Client: The target is a cupin domain protein from Calidithermus roseus: MAKQSGVPSPRASGATLTQVMACRLEPGCNEVMTLTYRYLPDLHREAAVQPDGILSRVLHNEGGVRTVIFAFDAGQELTEHTASRPAIVQILSGTGTLKLGADELEARPGTWVYMPAGLVHAIRAESPLILLLTLLPKE

The starting nanobody, numbered sequentially along its chain, is: EVQLVESGGGLVQAGGSLRLSCVASGIIFIDFYMAWYRQPPGNERDWVATIDGSSTKYADSVKGRFTVSRDNAKNTLYLQMNSLEPEDTATYYCWDDVFEIWGQGTLVTVSS

Predicted starting complex, target first:
Amino acid sequence: MAKQSGVPSPRASGATLTQVMACRLEPGCNEVMTLTYRYLPDLHREAAVQPDGILSRVLHNEGGVRTVIFAFDAGQELTEHTASRPAIVQILSGTGTLKLGADELEARPGTWVYMPAGLVHAIRAESPLILLLTLLPKE
Amino acid sequence: EVQLVESGGGLVQAGGSLRLSCVASGIIFIDFYMAWYRQPPGNERDWVATIDGSSTKYADSVKGRFTVSRDNAKNTLYLQMNSLEPEDTATYYCWDDVFEIWGQGTLVTVSS
């Protein structure tokens, strides 16, 4: 659990940001830069299935990368659409059907998909389903 | 079907206030990157304000007068507009960057 102790935070993200100091690779470098990372120990804690609904939560939005977790109740669907950015979808739990272009494919834990920008896609949950979406920068 | 629907536009006198609403349906949006844009008559659509989690940013022309906020429980994005000027006359749109959907817009007319 990533809540700060004693602080009333409405953001329940488990993320921890840590600065890392690094020098560039050039010879004679005296430049120091601050690097940060994001750490979520358990993605399943970031979203809960809602009765007869779909919940979505943005987990990360930095460096041109957007990460969103989705929780579908059984029978819920995001119908066909496209995105202007390429994306990766990962199924974390549950089962369903992915439509990718003209193809219908199984969604199950461990399913991984790369979608180029503009690909028509849809997803239907057959059981309660948790999915991670990562939007990548435009080419 | 994921949809965004704006409301709350209308005619208001200069110096007045309005609050616009954008209700999302088909999915619950928690901490989404969402934005308000406006399109003045005969002009291009201009960025107005952004909310990203709890962080907000504003176009210089509306800073101090407009406030964007959200109510996750109502799945609703708001734009509070105070000290309205005739130059604020436009159709106002909400937008999300994940599904890249626009609402249909709500017209705001500010009379002098």

Consultant: All the structures and outcomes here are computer predictions, and real binding may differ.

Client: The binder's Phe99, in CDR3, rests against the target's Phe70 and Leu78. What do you predict for F99S?

Consultant: Probably weaker engagement. Ser99 only grazes the target's His81 and Thr82, the pose shifts, and binder Val98 leaves target Leu135. Serine is likely too small and polar for this hydrophobic patch.

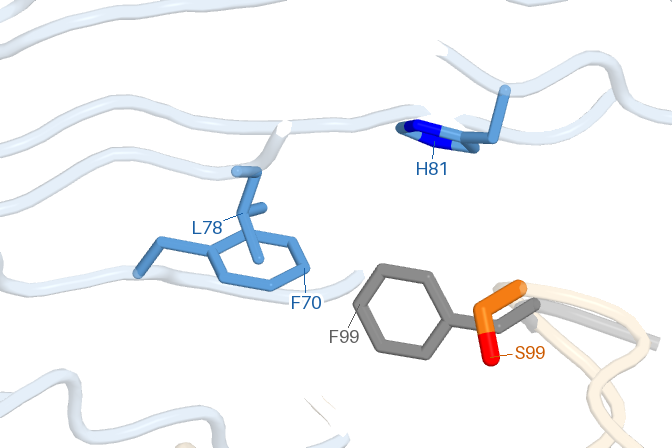
F99S beside target Phe70, Leu78 and His81, with the old side chain gray, the new one orange and target residues blue. Here and below, any dashes link polar atoms that lie close in one sampled model; the description keeps to bonds found in a majority of the models.

Client: Does F99H, at that same patch, make the binder less effective?

Consultant: No, it is predicted to be about equally effective. His99 keeps target Phe70, loses Leu78 and hydrogen-bonds to Ser56, while CDR1 gains some contacts and loses others. Retaining a flat ring may explain the tolerance. The starting design remains the current lead.

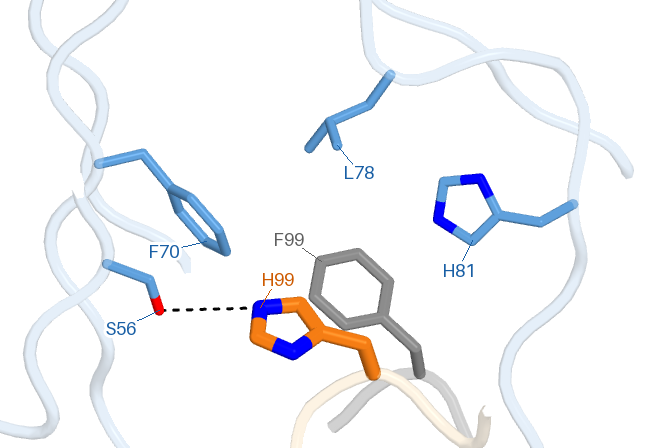
F99H with target Ser56, Phe70, Leu78 and His81.

Client: The binder's Ser54, in CDR2, has no consistent target contact. Does S54T weaken or strengthen binding?

Consultant: Neither; predicted binding is steady. Thr54 finds no lasting partner either, so its extra methyl seems to add nothing. The mutation is dropped.

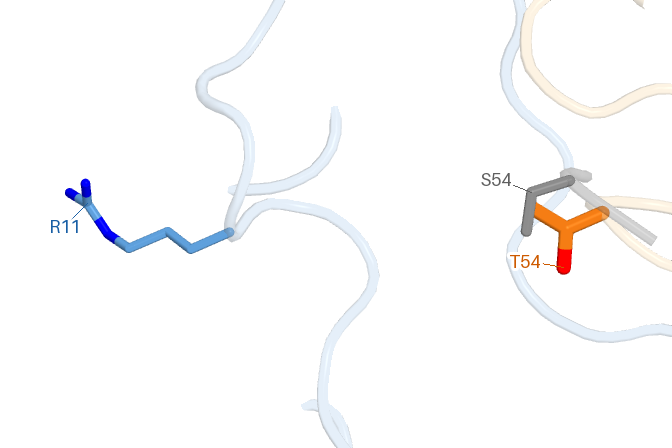
S54T with target Arg11.

Client: In CDR1, the binder's Phe29 just brushes target Ser56. What should F29L do?

Consultant: Probably strengthen engagement. Leu29 brushes Ser56 just as lightly, so the contacts don't explain the gain. This design becomes the current lead.

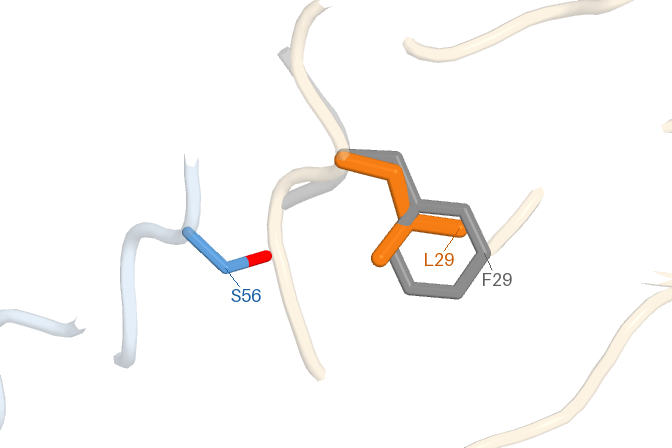
F29L with target Ser56.

Client: Also in CDR1, Phe32 lies against the target's Ser56, Val58 and Val68. Does adding F32H make the binder less effective?

Consultant: No, more effective, by prediction. His32 gives up Val68 but stays against Ser56 and Val58, and hydrogen-bonds to both the backbone and side chain of Ser56. Binder Ile28 loses a bond to that serine's side chain, while Ile28, Asp52 and Asp97 gain packing contacts. A ring with polar nitrogens seems to suit this partly polar strand. F29L/F32H is now the current lead.

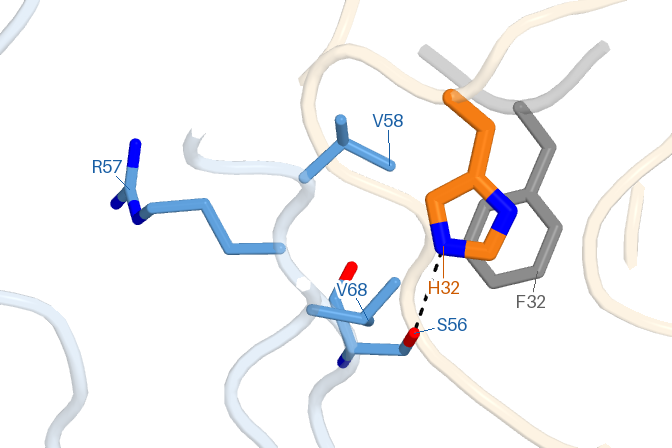
F32H with target Ser56, Arg57, Val58 and Val68.

Client: Val98, in CDR3, touches target Val68. Does V98E weaken or strengthen binding?

Consultant: Neither, in the model. Glu98 forms a salt bridge with target Arg66, but the Val68 contact goes, and binder Tyr33 leaves Arg66. These changes may cancel out, and Val98 stays.

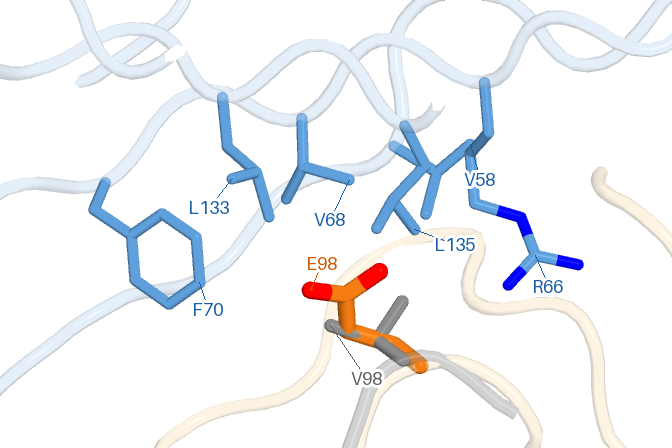
V98E with target Val58, Arg66, Val68, Phe70, Leu133 and Leu135.

Client: In the current lead, Phe99 contacts target Ser56, Phe70 and Leu78. What do you expect from F99Y?

Consultant: Probably weaker engagement. Tyr99 keeps Phe70 and Leu78 and hydrogen-bonds to Ser56, but binder Ile27 loses Ser56 and Phe70. Since the smaller histidine was tolerated earlier, the longer tyrosine may be crowding Ile27.

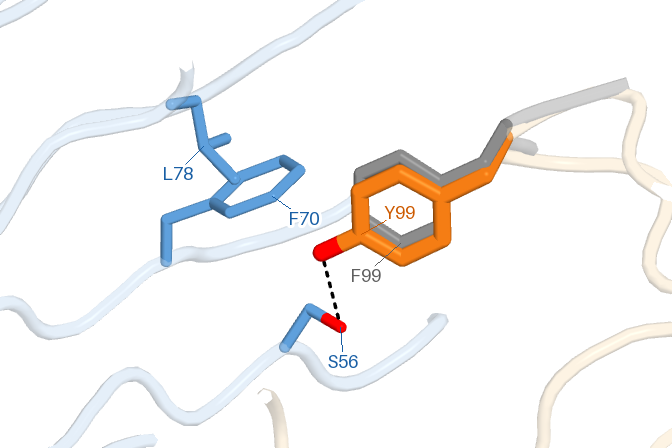
F99Y with target Ser56, Phe70 and Leu78.

Client: Tyr33, in CDR1, leans on target Arg66. Does Y33F make the binder less effective?

Consultant: No, it should be about equally effective. Phe33 leans on Arg66 too, suggesting that the hydroxyl contributes little. The current lead is unchanged.

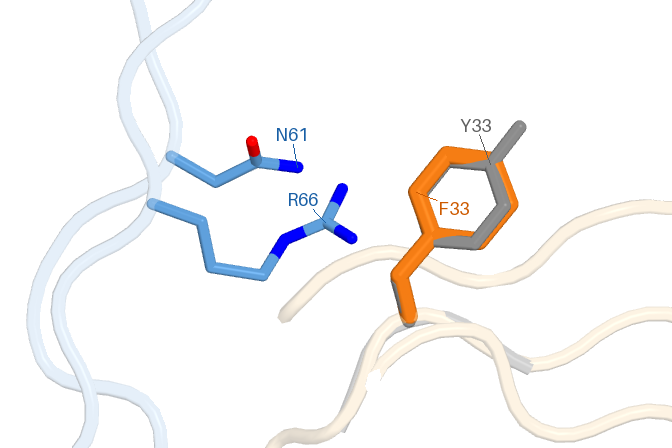
Y33F with target Asn61 and Arg66.

Client: Does Y33E, replacing that ring against Arg66 with an acid, weaken or strengthen binding?

Consultant: It strengthens predicted binding. Glu33 forms a salt bridge with target Arg66 and a hydrogen bond with Asn61. Binder Asp97 and Val98 also gain contacts with Arg66, though a few packing contacts fade elsewhere. A carboxylate apparently complements this polar, positive spot better than either ring. F29L/F32H/Y33E becomes the current lead.

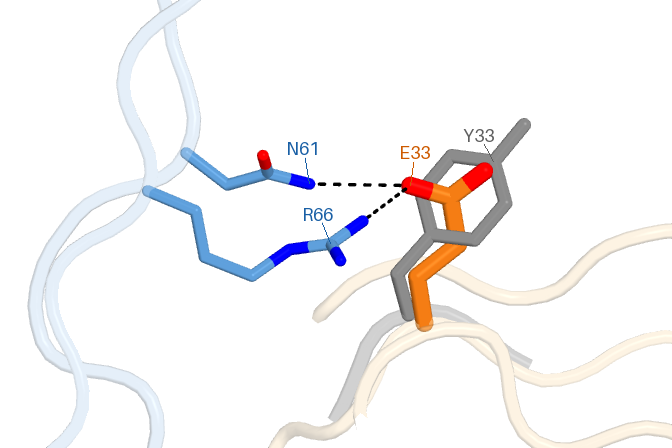
Y33E with target Asn61 and Arg66.

Client: Asp97, in CDR3, lies against target Arg66, with a salt bridge and a backbone hydrogen bond to it. What do you predict for D97L?

Consultant: Probably weaker engagement. Leu97 still touches Arg66, but both polar links disappear, and binder Val98 loses the arginine too. Similar bulk seems a poor substitute for the negative charge.

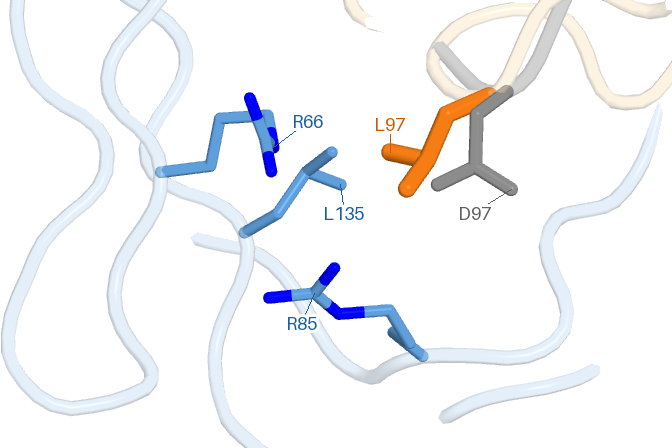
D97L with target Arg66, Arg85 and Leu135.

Client: Ile30, in CDR1, nestles against the target's Leu55 and Arg57 and makes backbone-to-backbone hydrogen bonds with Ser56 and Val58. Does I30T make the binder less effective?

Consultant: Yes, far less effective in the prediction. Thr30 merely skims Ser56, the backbone bonds are gone, and binder Ile27 loses Ser56 and Phe70. Isoleucine's larger hydrophobic side chain probably holds the loop in place to pair with the target strand.

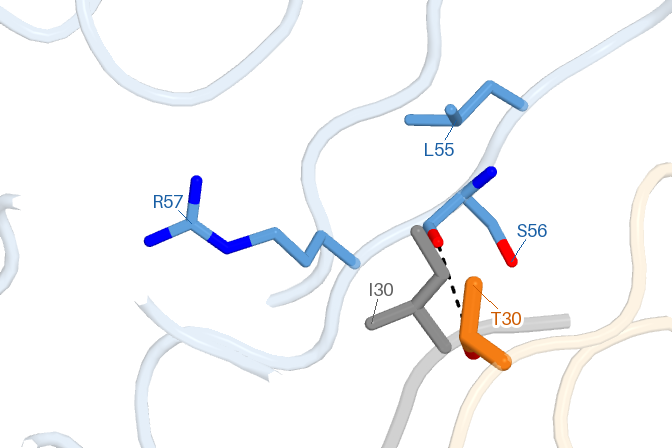
I30T with target Leu55, Ser56 and Arg57.

Client: Glu100, in CDR3, sits against target Ser84 and hydrogen-bonds to its backbone and side chain. Does E100Y weaken or strengthen binding?

Consultant: It weakens predicted binding. Tyr100 touches target Ala83 and bonds to the Ser84 side chain, but loses the bond to its backbone, and binder Ile27 leaves Phe70. A single hydroxyl likely cannot replace a carboxylate's two accepting oxygens.

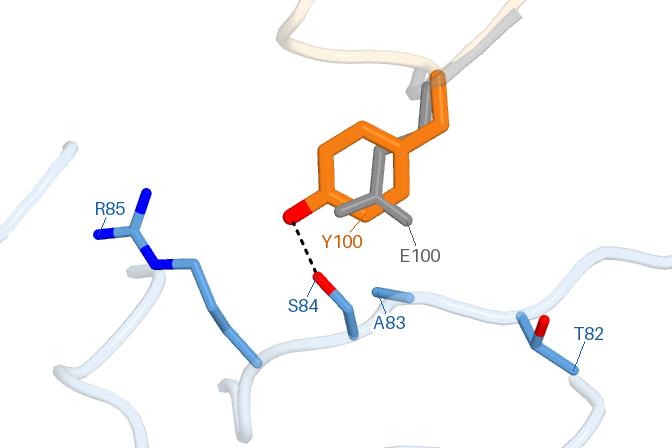
E100Y with target Thr82, Ala83, Ser84 and Arg85.

Client: What about E100D, a shorter acid in place of the glutamate holding Ser84?

Consultant: Probably much weaker engagement. Asp100 has no stable target contact, and binder Asp97 and Val98 each lose a link to target Arg66. The charge is the same, so reach appears to matter: tyrosine still gets to Ser84, whereas aspartate falls short.

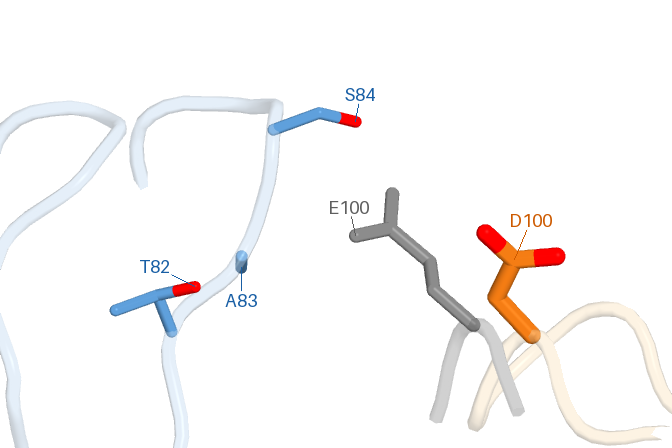
E100D with target Thr82, Ala83 and Ser84.

Client: Ile27, in CDR1, fits against the target's Ile54, Ser56 and Phe70. Does I27Y make the binder less effective?

Consultant: Yes, it is expected to be far less effective. The pose moves, leaving Tyr27 only glancing off target Leu78. Binder Glu33 loses its bond to Asn61, and Glu100 no longer lies snugly against Ser84. The ring is probably too bulky for this site.

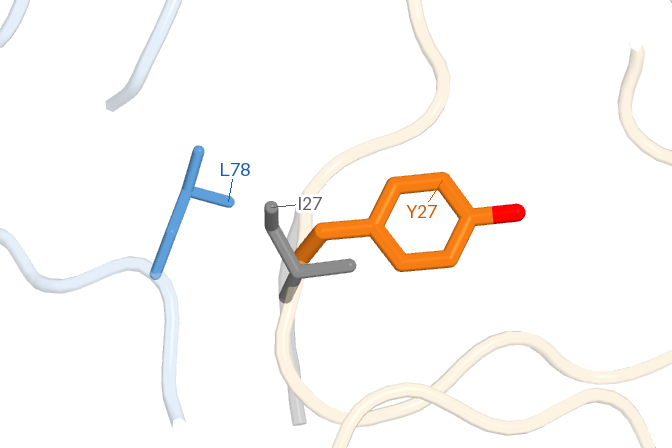
I27Y with target Leu78, the old binder laid onto the new pose.

Client: Asp31, in CDR1, has only slight contact with target Arg57 and Val58. Does D31I weaken or strengthen binding?

Consultant: It sharply weakens predicted binding, and the model cannot place the binder reliably. Such faint contacts don't explain the loss. Aspartate might support the loop's shape or offset the nearby arginine's charge, but that is speculation.

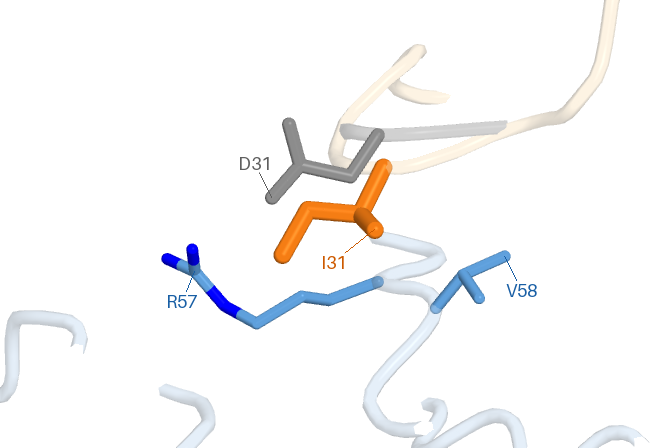
D31I with target Arg57 and Val58, the variant laid onto the earlier design's pose.

Client: His32 lies against target Ser56 and Val58 and hydrogen-bonds to the serine. What do you predict for H32P?

Consultant: Probably weaker engagement. Pro32 scarcely reaches Val58 and loses the Ser56 bonds. Binder Asp97 gains a salt bridge to target Arg85 but loses its backbone bond to Arg66, while Glu33 settles against Arg66. Proline has no hydrogen-bond donor and may also distort the loop.

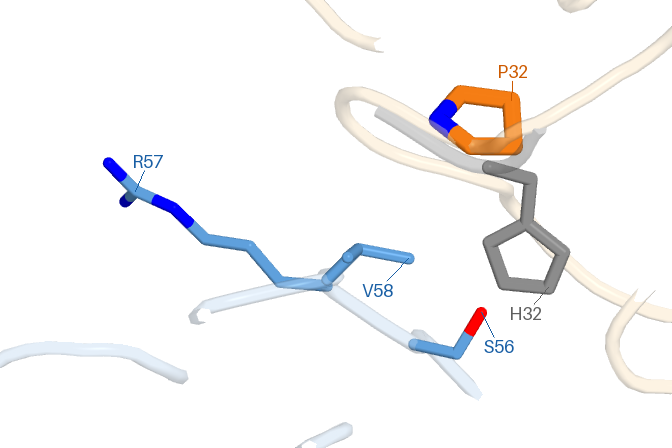
H32P with target Ser56, Arg57 and Val58.

Client: Which design comes out best overall?

Consultant: F29L/F32H/Y33E, which is predicted to be far better than the start, with a confidently modelled interface. Its sequence is: EVQLVESGGGLVQAGGSLRLSCVASGIILIDHEMAWYRQPPGNERDWVATIDGSSTKYADSVKGRFTVSRDNAKNTLYLQMNSLEPEDTATYYCWDDVFEIWGQGTLVTVSS

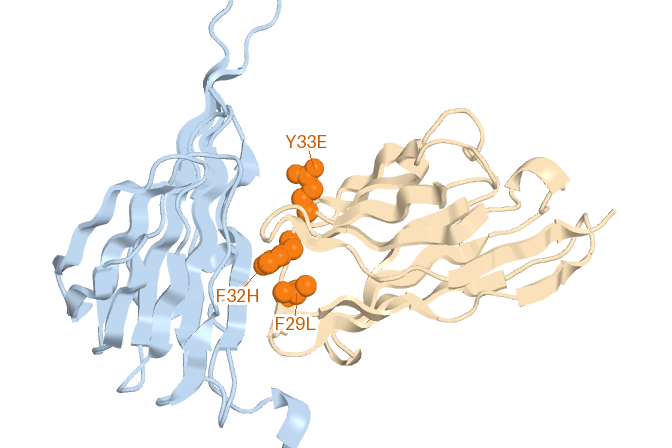
The whole final complex, target pale blue and binder pale orange, with side chains that differ from the start as orange spheres.

Client: So what does this target want from a binder?

Consultant: The predictions favor a CDR1 that pairs, through the backbones of Ile28 and Ile30, with the target strand from Ile54 to Val58. Binder positions 27 and 30 suit branched hydrophobic isoleucines, and position 32 a ring that can hydrogen-bond to target Ser56. Acids at binder positions 33 and 97 complement target Arg66, with Glu33 and Asp52 also bonding to Asn61.

Binder position 99 favors a modest ring, phenylalanine or histidine, against target Phe70, and position 100 an acid long enough to reach Ser84. Leu29 and Asp31 are favored too, for reasons their contacts don't reveal.

The predictions argue against tyrosine at 27 or 99, small polar residues at 30 or 99, isoleucine at 31, proline at 32, removing the charge at 97, and replacing Glu100 with aspartate or tyrosine. A new hydrogen bond or salt bridge brings no assured gain when neighboring contacts are lost.